Our target was an XRE family transcriptional regulator from Pseudobdellovibrionaceae, or possibly one domain of it: MTTARNKRPKYGLRQLEKDFGPLTFARLLESHRLAEDLTQSQLAKKLRISRQKLNDFEHGRRFPSLRMAADFAEALGEHAPTWVSVVIEEMLRREDLDFRVTLAG

Our starting binder was this nanobody: QVQLVESGGGLVQAGGSLRLSCAASRRTSPFLTMAWFRQAPGKEREFVAKIIIYNGITTYGDSVKGRFTISRDNAEYLVYLQMDSLKPEDTAVYYCAAVHGFRASNSESTYSYWGQGTQVTVSS

Predicted complex (target, then binder):
């Protein structure tokens, strides 16, 4: 299925991935934690999970459901639709599908 | 460290337009939320608009919705605020702000990095 990507610059997303690699759920968690100057234990407490489970997420050993991605984003004051779209694109990449998710709205 | 520099402020007649620019340092992660805030004399700082750099999603304050447009350019870390149909009530110092992550909140306390501000004056 080809989805129109009106008004979204190809340069922005593709250049970001070229310079920094594709964004993943693990990177979302680590980026938030480091930006808030939190330890893994402190972030895990905020998310009501064990530090080991958070470490697994941050190292890509564990992968979230879409619900979990939304719930984590909300708990952290992050934009849940964007977090969900990142997880969906990561799921697609794991299946060798090169599709992009566009948020309606 | 993100360093922010605003430009484009000035004096304009009511009904006119201005475009503000904010340049951010290229040494930071592309995972920023960038915003414009404004402060009129004797008032608290007010949220104007924000953009999630990663996907271009925007949010506007109620007082500017439909008149102001926040955007980013291809060189990244450069954000614009196009201000149309300006009113005397839009007179303020406009500040560029940034934070790492994809923030949902419009509160100024969310933002870690701030520019020095640029004056916008709208005459009647």
């Amino acid at each position: 299925m080809t989805t129109a990507r009106n008004k979204r610059p190809k340069y922005g997303l593709r250049q970001l991935e070229k310079d920094f690699g594709p964004l993943t759920f693990a990177r979302l968690l680590e980026s938030h934690r480091l930006a808030e100057d939190l330890t893994q234990s402190q972030l895990a407490k905020k998310l009501r999970i064990s530090r080991q489970k958070l470490n697994d997420f941050e190292h890509g050993r564990r992968f979230p459901s879409l619900r979990m991605a939304a719930d984590f984003a909300e708990a952290l004051g992050e934009h849940a639709p964007t977090w969900v779209s990142v997880v969906i694109e990561e799921m697609l990449r794991r299946e060798d599908l090169d599709f992009r998710v566009t948020l309606a709205g | 460290q993100v360093q922010l520099v605003e430009s484009g402020g000035g004096l304009v007649q009511a009904g006119g337009s201005l475009r503000l620019s904010c340049a951010a340092s290229r040494r930071t992660s592309p995972f920023l939320t960038m915003a414009w805030f404004r402060q009129a004399p004797g008032k608290e700082r007010e949220f104007v608009a924000k953009i999630i750099i990663y996907n271009g999603i925007t949010t506007y304050g109620d007082s500017v919705k439909g008149r102001f447009t926040i955007s980013r350019d291809n060189a990244e870390y450069l954000v614009y605020l196009q201000m149309d149909s300006l009113k005397p009530e839009d007179t303020a110092v406009y500040y560029c702000a940034a934070v790492h992550g994809f923030r949902a909140s419009n509160s100024e306390s969310t933002y870690s990095y701030w520019g020095q501000g640029t004056q916008v004056t709208v005459s009647s």

Residues are numbered sequentially along each chain, without an antibody numbering scheme. The starting site spanned target helices bearing L16, R27, E36 and T82, the loop from G77 to H79, and the tail around L103. All three binder CDRs took part, along with some framework.

Every structure and binding outcome here was computed, and none was measured. Each candidate made one swap in the parent sequence, meaning the best design up to that point.

## Candidate 1: N55G

N55G, in CDR2, was flagged for a predicted loss of affinity. The asparagine had donated or accepted a hydrogen bond at target T82, while glycine made no lasting contact. Losing that polar link probably explained the drop, and N55 stayed.

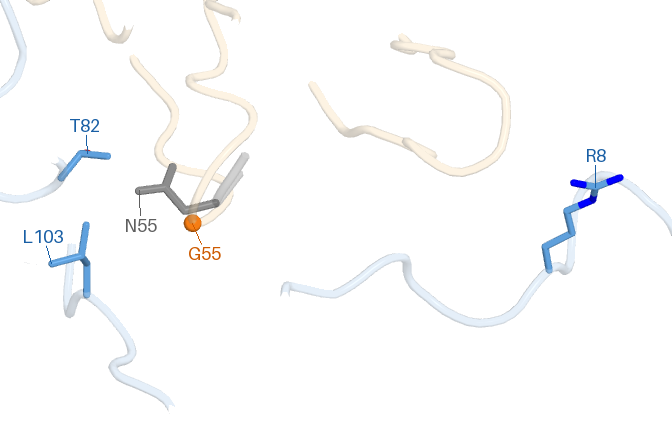
N55G near target R8, T82 and L103, with the old side chain gray, the new orange and the target blue. Only one of the repeated predictions is pictured each time, with dashes for its possible hydrogen bonds; only those that persist from model to model count as bonds in the text.

## Candidate 2: I57A

I57A, also in CDR2, was predicted to bind more poorly than the parent sequence. Isoleucine had rested against target L103, whereas alanine only grazed it and H79. A methyl group seemed too small to cover this surface.

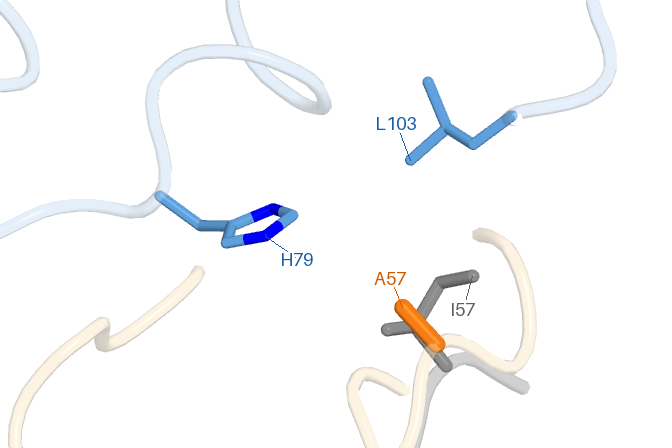
I57A beside target H79 and L103.

## Candidate 3: A104G

A104G, in CDR3, rendered the modelled binder less potent. Both residues made the same main-chain hydrogen bond with target G77, so the contacts did not explain the loss. Glycine may have made the loop too flexible.

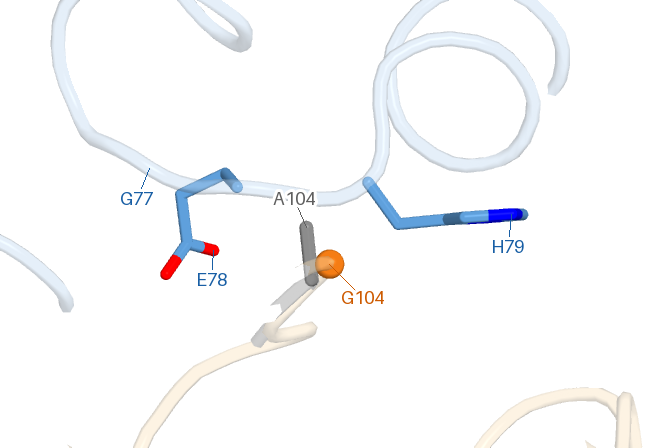
A104G beside target G77, E78 and H79.

## Candidate 4: I57W

I57W was expected to leave the binder better able to bind. Where isoleucine had met only target L103, tryptophan lay against H79, L103, A104 and G105, and hydrogen-bonded to H79. Its broad ring apparently bridged the target's loop and tail. This became the parent sequence.

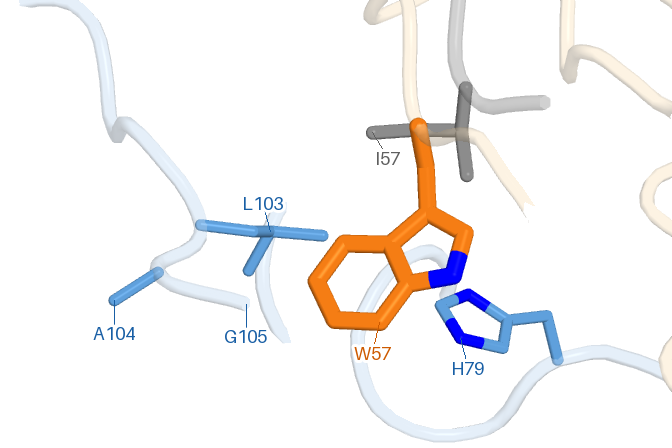
I57W among target H79, L103, A104 and G105.

## Candidate 5: A104L

A104L came with a predicted gain in affinity. Leucine kept the main-chain bond to target G77 and added packing against H79, plausibly burying more nonpolar surface. Nearby contacts shifted too: binder Y54 gained target E89 and R100, while binder F31, W57 and F102 each lost some packing. We carried L104 forward with W57.

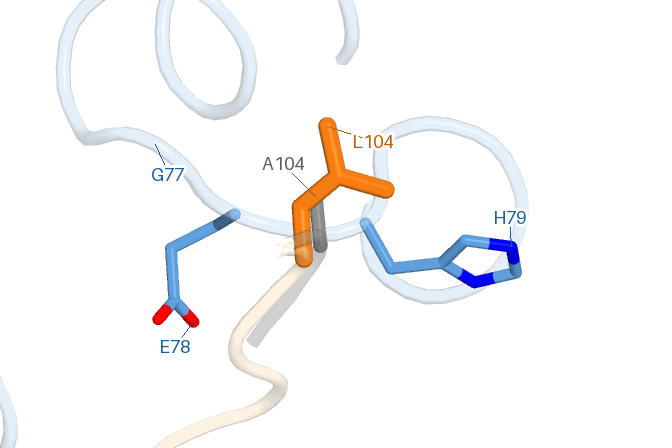
A104L beside target G77, E78 and H79.

## Candidate 6: W57F

W57F was computed to be a poorer binder than the parent sequence. Both rings lay against target H79 and L103, but binder Y54 lost its contacts with target E89 and R100. The larger tryptophan may have seated CDR2 better, and it stayed.

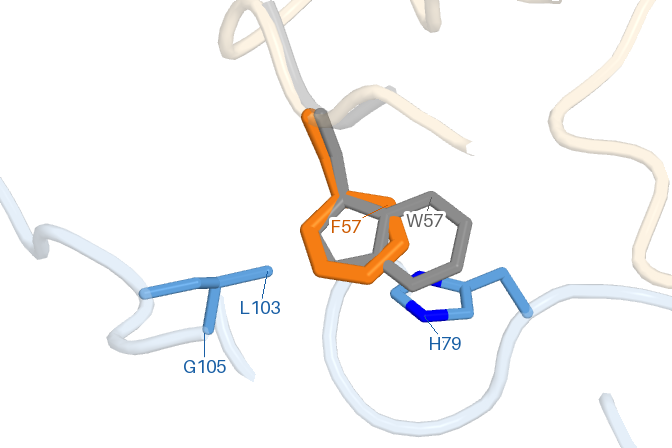
W57F near target H79, L103 and G105.

## Candidate 7: F31Q

F31Q, in CDR1, made the binder more potent in the prediction. Phenylalanine had leaned on target L23, R27 and L28. Glutamine kept only L28, but hydrogen-bonded to its backbone.

Meanwhile, binder framework residue N74 left target Y11 and formed main-chain bonds with L13 and R14, although binder P30 and Y54 gave up some contacts. The gain may have come from the new polar anchor, this resettling, or both. Q31 joined W57 and L104 in the parent sequence.

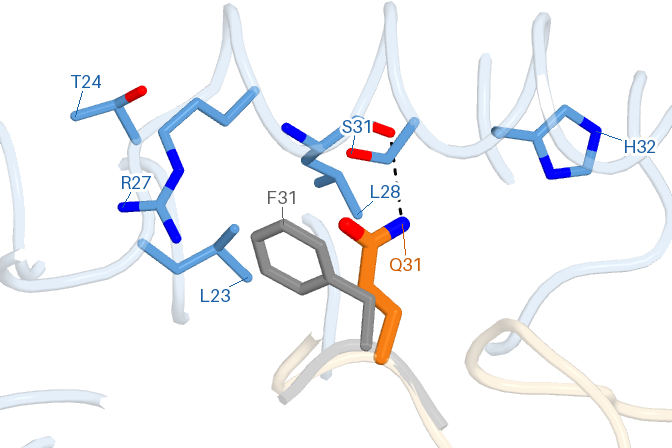
F31Q among target L23, R27, L28 and S31.

## Candidate 8: S29K

S29K, in CDR1, was expected to leave the binder less able to bind. Serine had brushed target L16, while lysine found no stable partner. Binder N74 also lost its hold on target L13 and R14, which perhaps outweighed some new packing elsewhere.

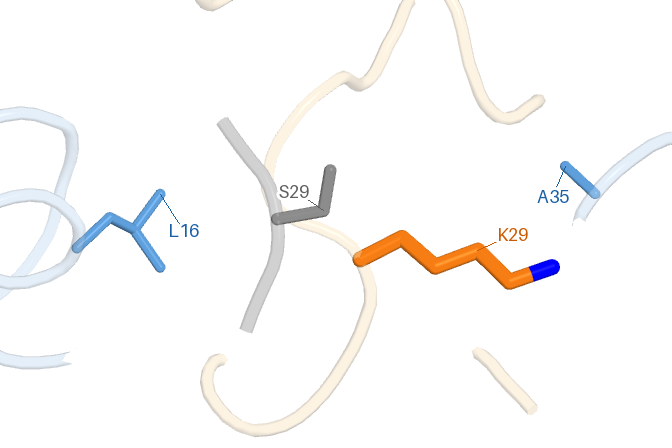
S29K with target L16 and A35.

## Candidate 9: F102I

F102I, in CDR3, was flagged for a large predicted loss of affinity. The backbone bonds to target E78 and H79 survived. However, phenylalanine had reached target L23, L28 and T82, while isoleucine settled against H79, T82 and W83. The shorter, branched side chain apparently could not fill the hydrophobic space by the two leucines.

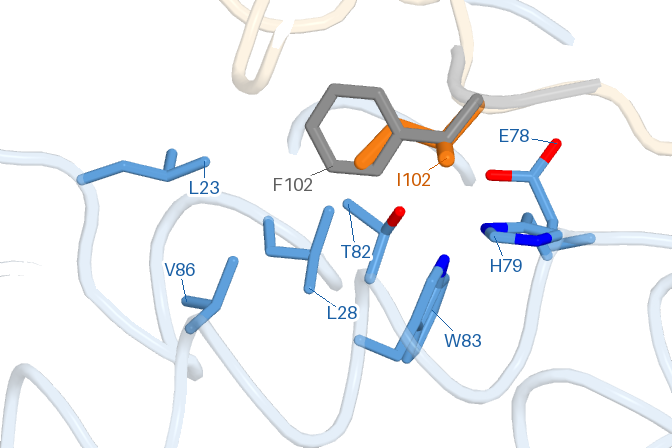
F102I among target L23, L28, H79, T82 and W83.

## Candidate 10: Y54F

Y54F, in CDR2, was predicted to bind far more poorly than the parent sequence. Tyrosine had nestled against target L23 and V86 and hydrogen-bonded to E89. With phenylalanine, the complex could not be modelled reliably. The missing hydroxyl suggested that the E89 bond mattered, though we had no dependable structure to check.

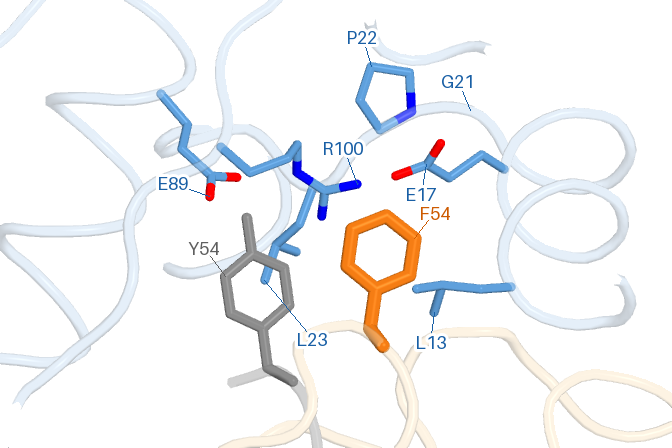
Y54F near target L13, L23 and E89.

## Candidate 11: I53P

I53P rendered the binder much less potent by computation. This CDR2 isoleucine had only skimmed target L13, yet the proline variant had no convincing placement. Proline restricts the backbone and lacks an amide hydrogen, so it may have distorted the loop carrying binder Y54, N55 and W57.

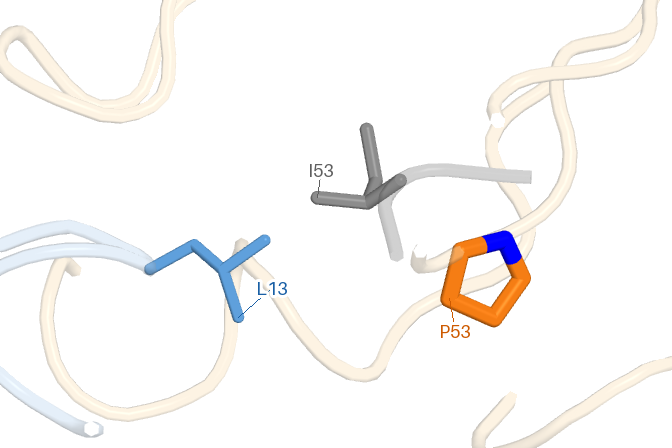
I53P near target L13, with the variant laid onto the earlier design's pose.

## Candidate 12: I52N

I52N, in CDR2, was expected to weaken binding. It traded nonpolar contact with target H79 for a hydrogen bond to T82. CDR3 gained contacts, but binder N74 lost target L13 and R14. The new bond seemingly did not repay the losses.

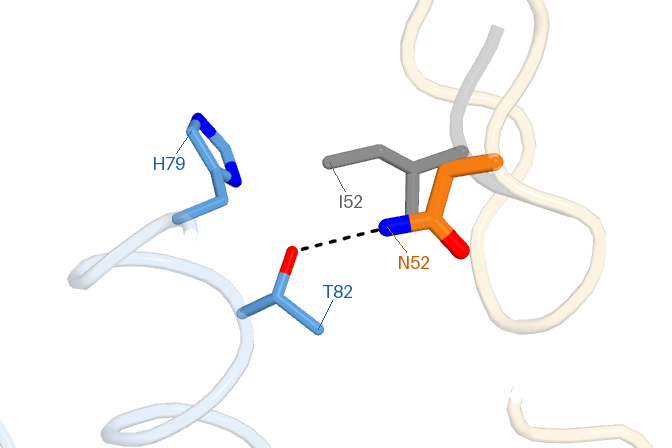
I52N beside target H79 and T82.

## Candidate 13: P30K

P30K, in CDR1, brought a large predicted loss of affinity. Proline had sat against target L16 and L23, whereas lysine held no consistent contact. The whole binder shifted, and its W57 lost target L103 and G105. A compact, rigid residue probably suited this greasy patch better than a long, charged one.

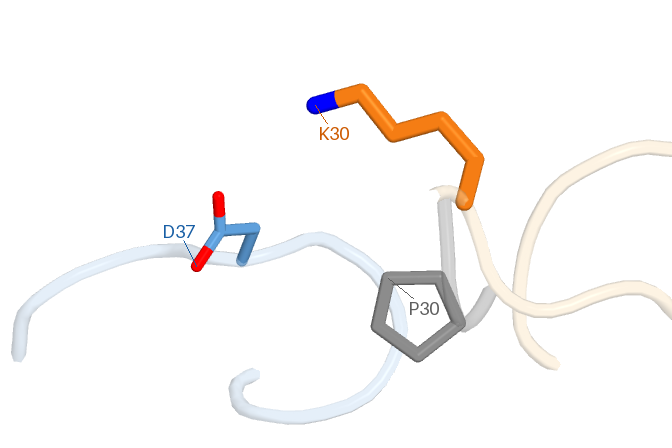
P30K near target D37, with the old binder laid onto the new pose.

## Candidate 14: R26V

R26V, in CDR1, was computed to be on par with the parent sequence. Both side chains rested on target Y11, suggesting that this contact did not need a charge. We kept R26.

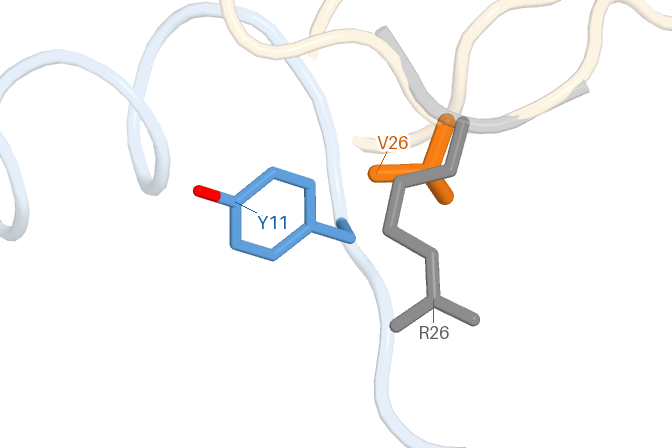
R26V beside target Y11.

## Candidate 15: R103V

R103V, in CDR3, left the modelled binder neither more nor less potent. Arginine had formed salt bridges with target E36 and E78, while valine hardly reached G77 and E78. Those charge pairs may have earned little beyond the cost of shedding their water. R103 stayed.

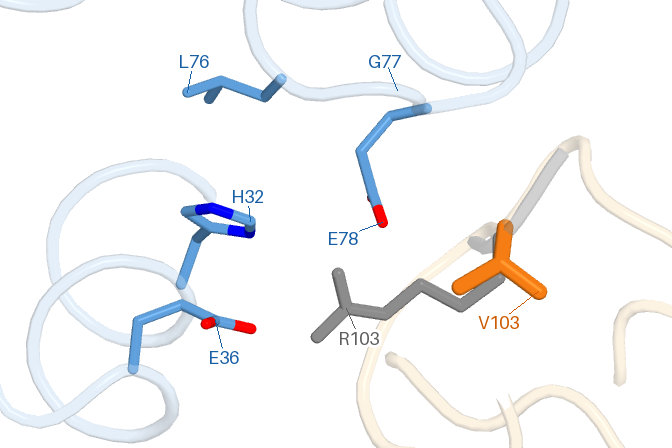
R103V near target E36, G77 and E78.

## Candidate 16: N55W

N55W was expected to leave the binder far less able to bind. Tryptophan gave up the hydrogen bond to target T82 and spread across T82, S85, E89, R100, V101 and L103. Binder W57 lost target G105, and binder N74 lost target L13. Since glycine had also fared worse, this position seemed to prefer a modest polar side chain.

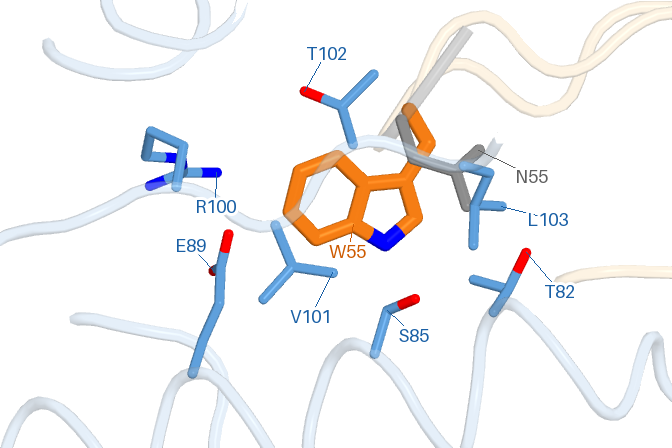
N55W among target T82, S85, E89, R100, V101 and L103.

## Candidate 17: S29L

S29L was flagged for a predicted loss of affinity. Like serine, leucine only brushed target L16, so the contacts offered no explanation. Taken with the lysine result, it hinted that a small residue suited this part of CDR1.

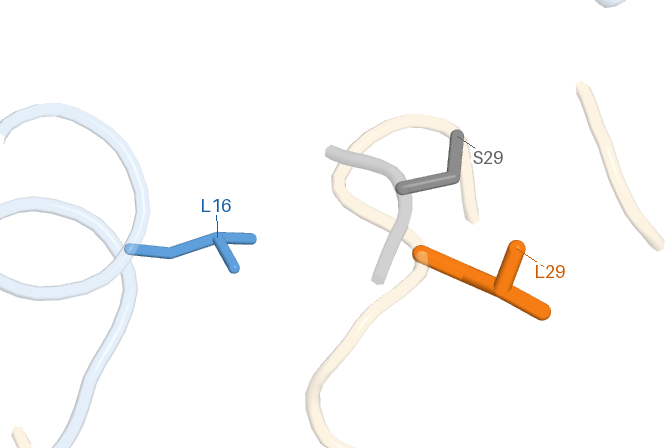
S29L beside target L16.

## What the target wanted

The best design was candidate 7, carrying F31Q, I57W and A104L. Its modelled interface was confident, and it was predicted to bind far better than the start: QVQLVESGGGLVQAGGSLRLSCAASRRTSPQLTMAWFRQAPGKEREFVAKIIIYNGWTTYGDSVKGRFTISRDNAEYLVYLQMDSLKPEDTAVYYCAAVHGFRLSNSESTYSYWGQGTQVTVSS

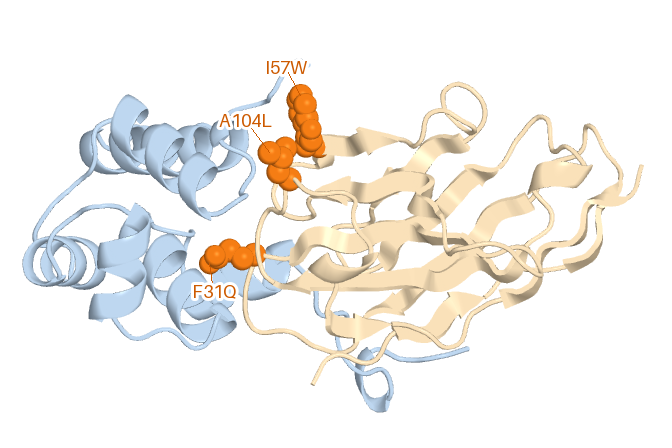
The final complex, with the target pale blue, the binder pale orange and the changed side chains as orange spheres.

The predictions favored covering the target's hydrophobic patch around L23 with binder P30, Y54 and F102: a compact proline, a tyrosine whose hydroxyl could reach target E89, and an aromatic ring long enough to reach target L28. Around target H79, they favored nonpolar bulk from binder I52, W57 and L104, with the tryptophan also meeting the target's tail.

They favored polar amides at binder positions 31 and 55, bonding to the target's L28 backbone and T82. Main-chain bonds tied CDR3 to target G77 through H79, and binder N74 to target L13 and R14. That framework contact often loosened in poorer candidates, though N74 itself was never swapped.

Binder positions 26 and 103 tolerated valine. The changes to avoid, by these predictions, were proline at binder position 53, lysine at 30, larger side chains at 29, glycine or tryptophan at 55, asparagine at 52, smaller residues at 57 or 104, and loss of the hydroxyl at 54 or the ring at 102.